A binder for this site on a GIY-YIG domain-containing protein from Pseudomonadota has to meet two kinds of chemistry on one largely helical surface. Aspartates and histidines form a polar patch, where any water displaced must be paid for with new polar bonds, and beside it lie tryptophans, alanines and a leucine. None of the binders described here has been made or assayed, and all structures and outcomes are computed.

The target sequence is: MTIEPRAYVYILASGRNGTLYTGSTTNLEGRIAEHKQGLLPGFTRRYGVTNLVWYEAFESLHDARDHEYAMKRWRRAWKLALIEKSNPDWIDLAESWNLG

The starting binder is a nanobody with the sequence: QVQLVESGGGLVQAGGSLRLSCAASGRIFRIVMMGWYRQAPGKQRELVAAILGRDVEYYGDFVKGRFTISRGNAKNTVYLQMNSLSVEDTAVYYCAAEAFVRGPGTGGVGPAGDYWGQGTQVTVSS

Predicted starting complex, target first:
Amino acid sequence: MTIEPRAYVYILASGRNGTLYTGSTTNLEGRIAEHKQGLLPGFTRRYGVTNLVWYEAFESLHDARDHEYAMKRWRRAWKLALIEKSNPDWIDLAESWNLG
Amino acid sequence: QVQLVESGGGLVQAGGSLRLSCAASGRIFRIVMMGWYRQAPGKQRELVAAILGRDVEYYGDFVKGRFTISRGNAKNTVYLQMNSLSVEDTAVYYCAAEAFVRGPGTGGVGPAGDYWGQGTQVTVSS
Repeated sequence: MTIEPRAYVYILASGRNGTLYTGSTTNLEGRIAEHKQGLLPGFTRRYGVTNLVWYEAFESLHDARDHEYAMKRWRRAWKLALIEKSNPDWIDLAESWNLG
Repeated sequence: QVQLVESGGGLVQAGGSLRLSCAASGRIFRIVMMGWYRQAPGKQRELVAAILGRDVEYYGDFVKGRFTISRGNAKNTVYLQMNSLSVEDTAVYYCAAEAFVRGPGTGGVGPAGDYWGQGTQVTVSS
């Protein structure tokens, strides 16, 4: 039996109070590395949205996808509230992960 | 299949306090937001306070520190402590939740639905 999380929901930002992107994944470090390397065509590559500013772990991918879907419809102010609570300096939380 | 039941409304003098409570019940799979809206006659319903996800509190600008939202010990329960009430706070207060629900059989979990209580009247007298 493992107690490790199985999935994550995350928010990327282009910078402090910048453009936001919400996503989910079973491999947070790998997914963030793909975003930073420009390997995922679409919105985040087009607009340079690669700083990890918030994430939350979930027990299942199904739960994470449900939560992601809800958050994508949230008003911007609610997403900012999540970020400001835990990461008021808008630090790239992946900075210390040495993503190569 | 989700019921939100409010309580705690009533008549209070300006400067006074009230505490509203709301409990959610039914086939709830996950609540992603739960909180309070209010609607005064002739006005649009407006957000008062919400708990986002696990524990992030959000307040409407007009609250200005007078109200506090919190979770109760009981599952799927939230409270709204309202202090320093004024006549402008007179409204029907609605509990609201954005939640995914379970179907009774093989029912999938679709997009989150919005659920509302019946409302509780808060009247602030001068």

Numbering is sequential along each chain and follows no antibody scheme. Initially, the binder's Met33, Leu47, Leu52 and Tyr58 gather around target Trp78, and its Glu98 hydrogen-bonds to target Trp74. At the polar patch, binder Arg30 forms a salt bridge with target Asp63, and binder Phe100 lies against target Asp66. Each candidate is made from, and compared with, the best design so far, called the parent.

The first candidate, F29R/L52H, is far less likely to bind, by the model. In the parent, Leu52 of CDR2 rests against target Trp74 and Trp78, whereas Phe29 of CDR1 only grazes the target's aspartates. The candidate cannot be placed reliably. A polar histidine may suit the tryptophans poorly, although the two mutations cannot be separated.

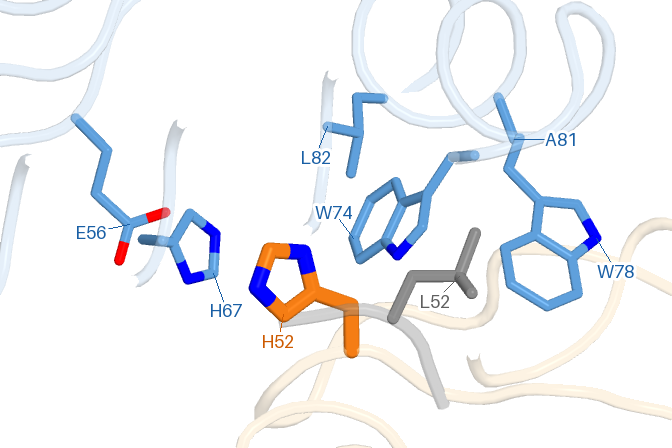
L52H, laid onto the parent's pose, with the old side chain gray, the new one orange and target residues, including Trp74 and Trp78, blue. In every panel, a dashed line is a polar contact in that particular model; the text follows the consensus of the predictions, so the two can differ.

G53T also leaves the nanobody far less likely to bind in the model. Binder Gly53 sits just within reach of target His67 and Trp74, and with threonine no dependable pose emerges. A branched side chain may crowd this spot or disfavor a loop shape that glycine allows.

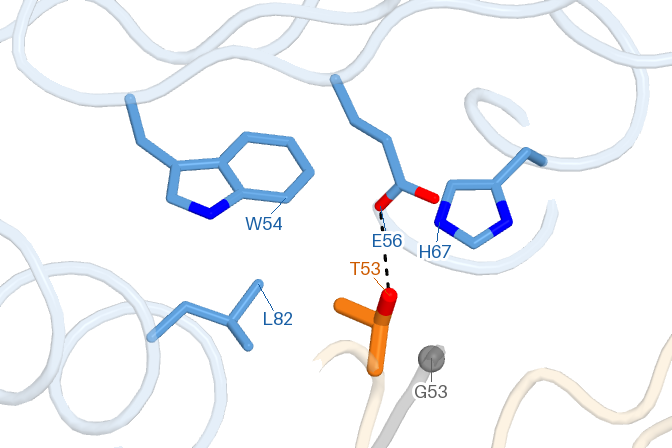
G53T beside target Trp54, Glu56, His67 and Leu82.

For Y58W/F100S, binding is predicted to be much less likely. The parent's Tyr58 covers target Ala77 and Trp78, and its Phe100 meets target Asp66 and Ala70. One ring is enlarged and the other removed, and without a trustworthy structure either could be responsible.

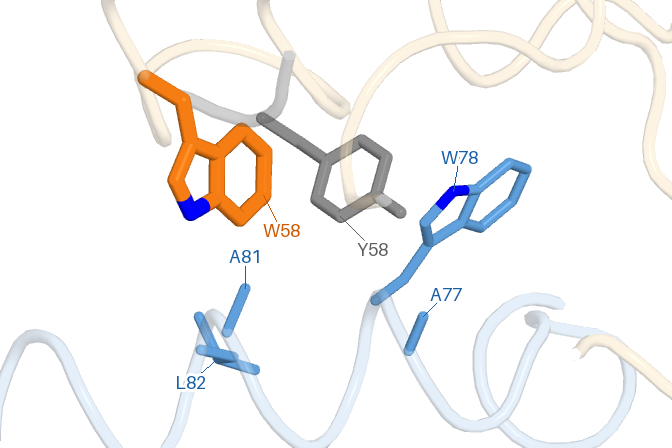
Y58W near target Ala77, Trp78, Ala81 and Leu82.

E98Q/F100R is more likely to bind, by the model, and becomes the parent. In CDR3, Gln98 keeps the hydrogen bond to target Trp74, while Arg100 forms salt bridges with target Asp63 and Asp66, and binder Arg30 loses its hold on Asp63. Binder Val32 and Leu47 also gain contact with target Trp74 and Arg75, respectively. Removing a negative charge and adding a positive one plausibly suits the acidic patch, but the credit belongs to the pair.

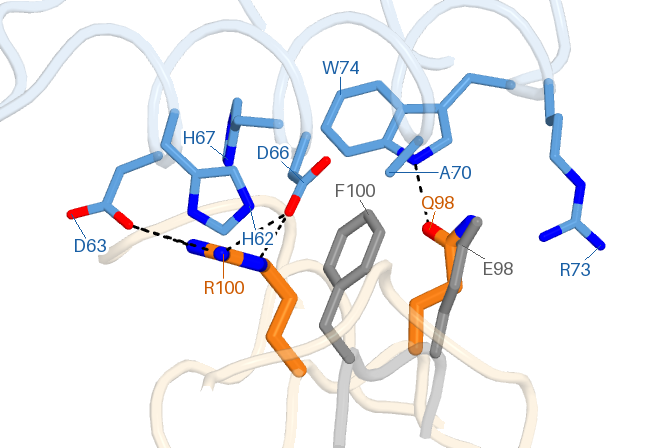
E98Q/F100R with target Asp63, Asp66, Arg73 and Trp74.

With R100Y, the modelled likelihood of binding falls sharply. Binder Tyr100 touches target Asp66 and hydrogen-bonds to the backbone there and at His67, but the salt bridges are gone, as is the contact of binder Leu47 with target Arg75. A bulky neutral ring seems a poor exchange for a cation beside these carboxylates.

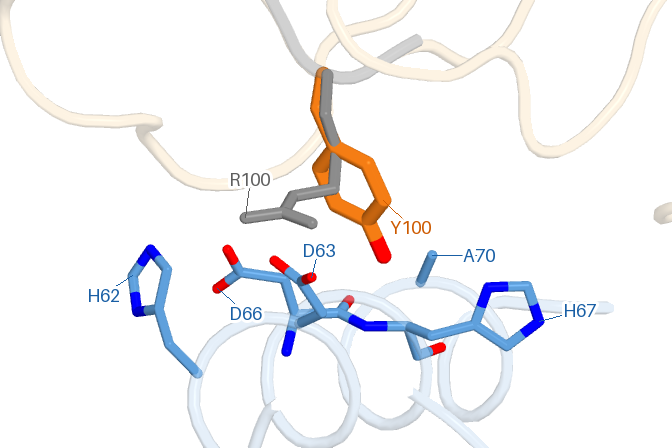
R100Y among target Asp63, Asp66 and His67.

R100S, at the same position, is predicted to be more likely to bind and is carried forward. Binder Ser100 simply rests against target Asp66, while binder Arg30 recovers its salt bridge to target Asp63 and binder Val109 reaches target His62. Position 100 therefore appears not to need a charge. A small polar residue may let the neighboring loops settle more favorably.

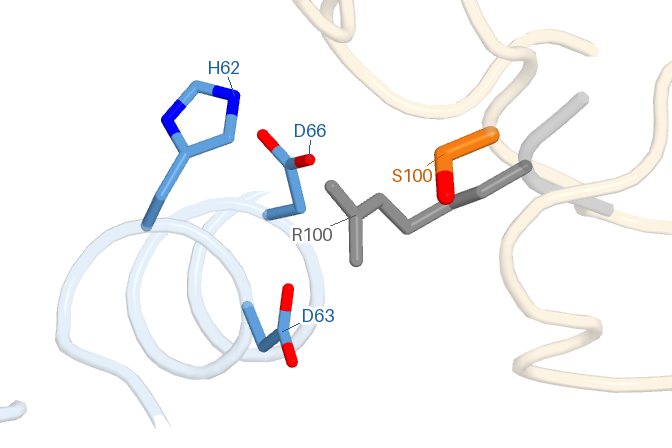
R100S next to target His62, Asp63 and Asp66.

Applied to this new parent, G53T is less likely to bind, according to the model. Binder Thr53 now contacts target Trp54, His67 and Leu82 and hydrogen-bonds to target Glu56, and binder Ala50 meets target Trp78. These added contacts do not explain the decline, which might reflect strain in the loop.

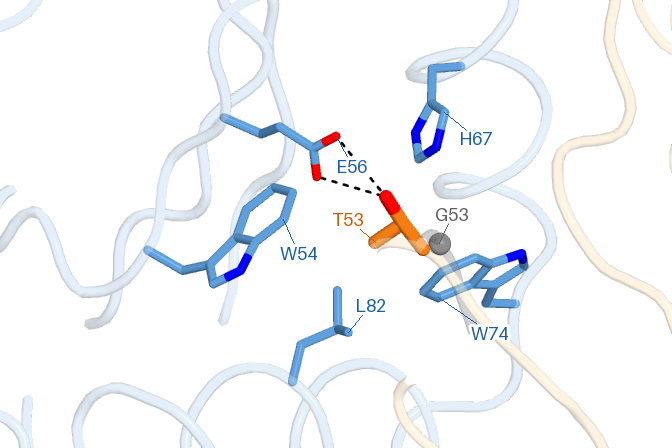
G53T with target Trp54, Glu56, His67, Trp74 and Leu82.

The model finds V56A/A112P about as likely to bind as the parent, which is retained. Binder Ala56 still touches target Leu82 and Lys85 but no longer Ala81. In CDR3, Pro112 trades alanine's backbone hydrogen bond to target Arg73 for packing against target Asp66 and Ala70. The salt bridges of binder Arg30 and Asp114 disappear, along with the Val109 contact, so gains and losses may cancel.

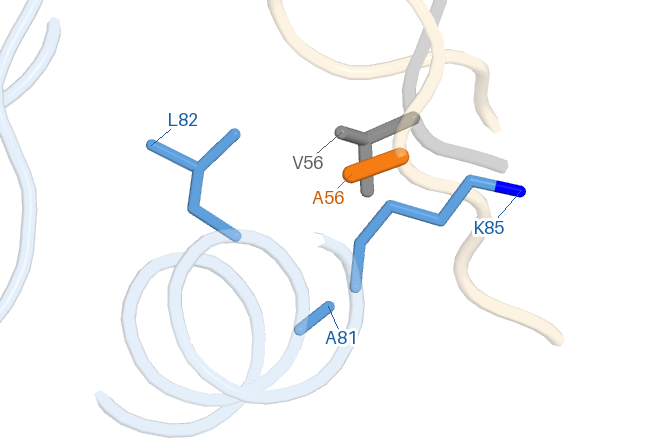
V56A facing target Ala81, Leu82 and Lys85.

R102S/G110S makes little difference to the predicted likelihood of binding and is not adopted. Neither arginine nor serine at binder position 102 engages the target consistently, and position 110 merely shifts from brushing target Asp66 to brushing Tyr69. Binder Val109 again leaves target His62, suggesting that this stretch of CDR3 contributes little.

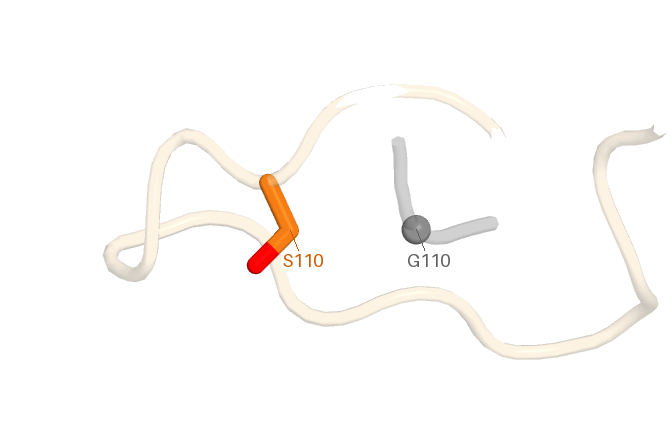
G110S, with the parent laid onto the new pose and no target residue near enough to draw.

Y58M/Q98D is far less likely to bind, by the model, and yields no reliable complex. It removes the binder's ring from target Ala77 and Trp78 and shortens the side chain that hydrogen-bonds to target Trp74. Aspartate may fall short of that partner, or methionine may pack less well than tyrosine.

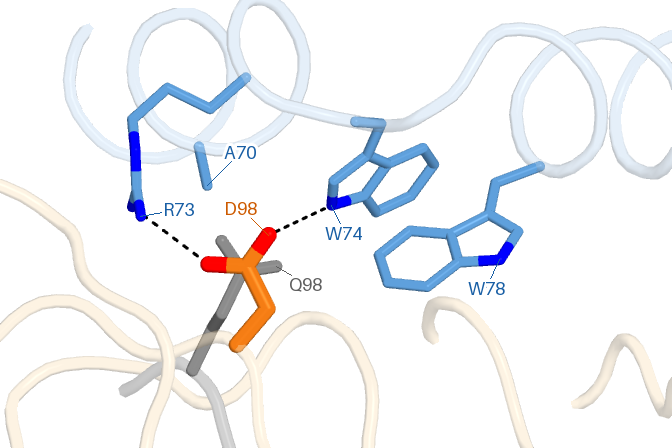
Q98D near target Ala70, Arg73, Trp74 and Trp78.

The single mutation Y58E makes binding much less likely in the model. Binder Glu58 still touches target Trp78 but loses Ala77. Here the effect belongs to one position, and the likely cause is that a carboxylate, costly to strip of water, replaces a broad ring against a nonpolar surface.

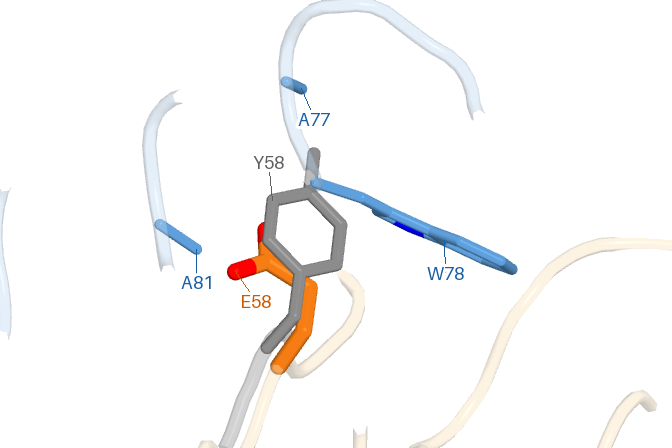
Y58E beside target Ala77, Trp78 and Ala81.

With F29M/V56A, the computed chance of binding is essentially unchanged, and the parent stays. Binder Met29 only skims target Asp63, where phenylalanine sits closely, and binder Val109 parts from target His62. Binder Ala56 again gives up target Ala81, which binder Tyr58 now reaches. Both mutated positions appear to tolerate these nonpolar replacements.

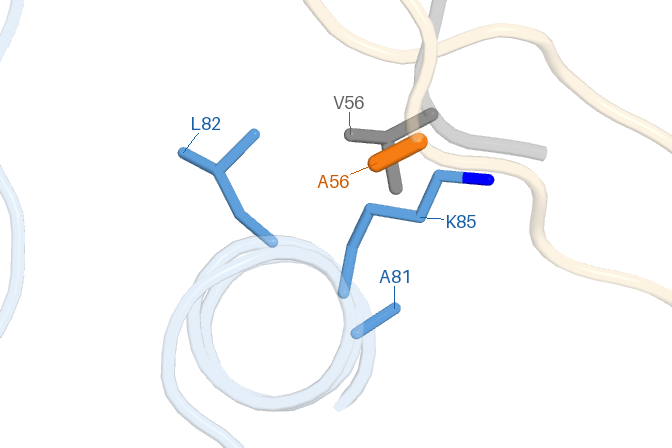
V56A alongside target Ala81, Leu82 and Lys85.

The model rates M33Y/Y58L as less likely to bind. Binder Tyr33 keeps methionine's contact with target Trp78, and binder Leu58 holds that tryptophan while exchanging target Ala77 for Ala81. New contacts from binder Leu52 to target Leu82 and from binder Gln98 to target Ala70 do not compensate. Losing the flat ring at 58 could be the cause, as could the added bulk at 33.

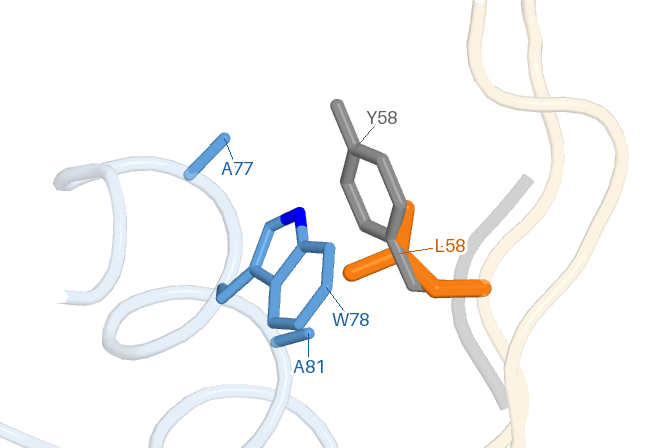
Y58L with target Ala77, Trp78 and Ala81.

Binding becomes far less likely with L52W/R54H, by the model, and no convincing pose is found. The parent's Arg54 scarcely reaches target Glu56, whereas its Leu52 fits against target Trp74 and Trp78. Crowding by the large indole is thus a reasonable guess, though its effect is not isolated.

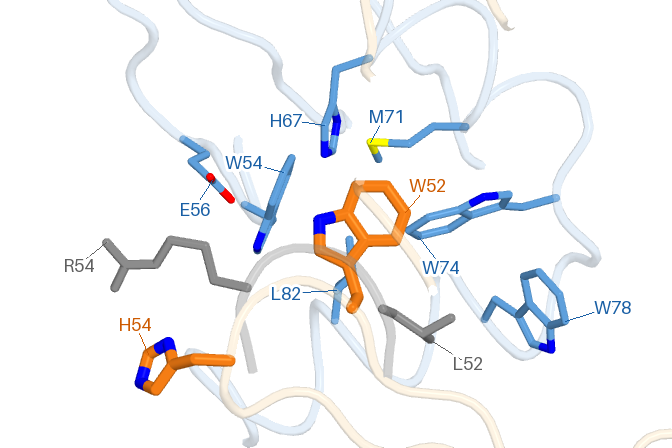
L52W/R54H, laid onto the parent's pose, with target Glu56, His67, Trp74 and Trp78.

R30S/G113T is more likely to bind, in the model's estimate, and takes over as the parent. In CDR1, Ser30 hydrogen-bonds to target Asp66, replacing arginine's contact with target Phe58 and its salt bridge to Asp63. Binder Thr113, like the glycine before it, has no lasting target contact, while binder Val109 and Asp114 release target His62 and Arg73. A compact hydroxyl may suit the aspartates better than a long, flexible cation, but threonine could also act indirectly by shaping CDR3.

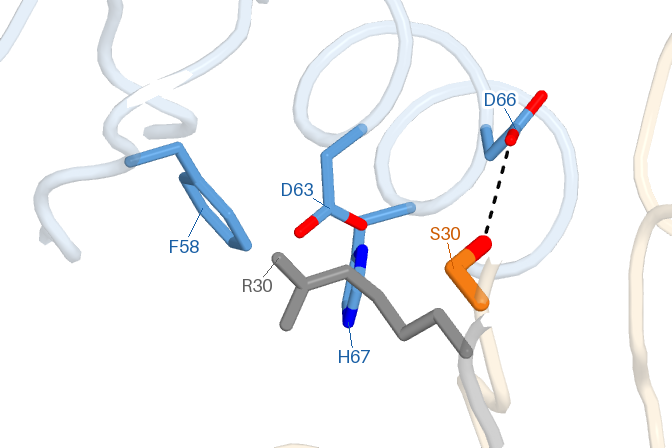
R30S among target Phe58, Asp63, Asp66 and His67.

For V32I/S100F, the predicted likelihood of binding drops steeply. Binder Ile32 keeps valine's contacts with target His67, Ala70 and Trp74. Binder Phe100 lies against target Asp66 and His67, but the hydrogen bonds from the parent's Ser100 and Ser30 to Asp66 vanish. Binder Phe29 and Arg54 also lose their packing against target His62 and Glu56. The resemblance to R100Y points to the ring, although isoleucine may contribute.

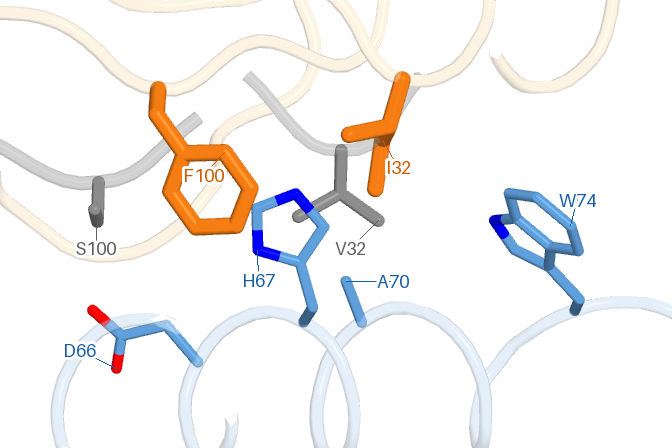
V32I/S100F with target Asp66, His67, Ala70 and Trp74.

L52Y/Q98I is much less likely to bind, by the model, and has no well-defined pose. Both mutated residues contact target Trp74 in the parent. Tyrosine may be too large for leucine's place, and the isoleucine side chain cannot make glutamine's hydrogen bond.

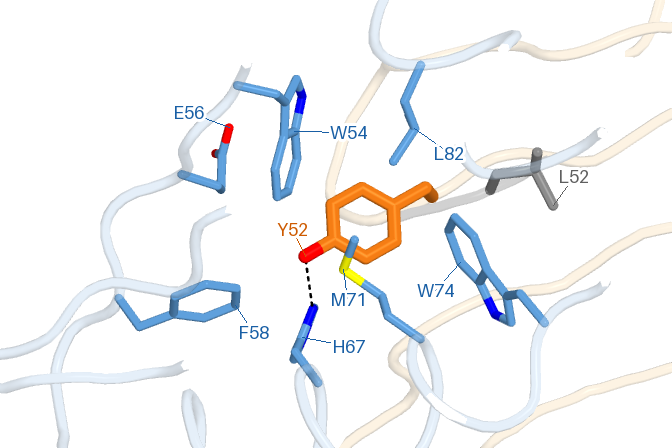
L52Y near target His67, Met71, Trp74 and Leu82.

The best design overall carries R30S/E98Q/F100S/G113T relative to the start. By the model it is far more likely to bind than the starting nanobody, and its interface is predicted with confidence.

Its sequence is: QVQLVESGGGLVQAGGSLRLSCAASGRIFSIVMMGWYRQAPGKQRELVAAILGRDVEYYGDFVKGRFTISRGNAKNTVYLQMNSLSVEDTAVYYCAAQASVRGPGTGGVGPATDYWGQGTQVTVSS

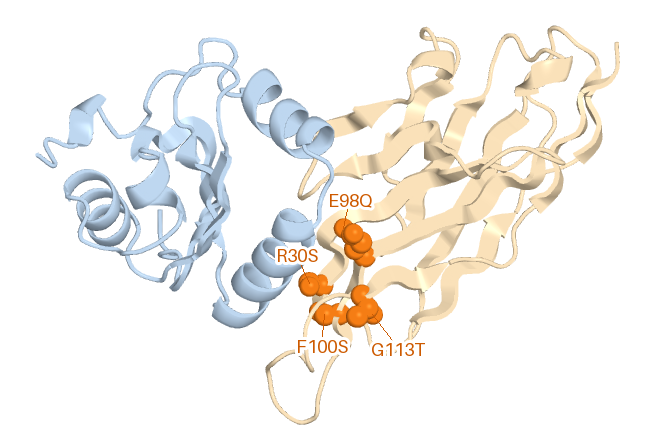
The final complex, with the target pale blue, the binder pale orange and the side chains that differ from the start as orange spheres.

The predictions favor a binder that treats the two parts of this site differently. Around target Trp74 and Trp78, they favor nonpolar packing from binder Val32, Met33, Leu47, Leu52 and Tyr58, with a hydrogen bond from Gln98. Every candidate that replaces Leu52 or Tyr58, or puts aspartate or isoleucine at 98, fares worse, although only Y58E isolates the effect. Binder Gly53 is best kept, since threonine is disfavored in both backgrounds, whereas positions 29 and 56 and the CDR3 positions 102, 110 and 112 seem more permissive.

At the acidic patch, the predictions favor small hydroxyl side chains, with binder Ser30 and Ser100 both hydrogen-bonding to target Asp66. At position 100, serine is preferred to arginine, and arginine is strongly preferred to tyrosine, so a salt bridge is not automatically the best answer to a carboxylate. The changes to avoid are an aromatic ring at binder position 100, an acid at 58, a branched side chain at 53 and, with less certainty, a larger or more polar residue at 52.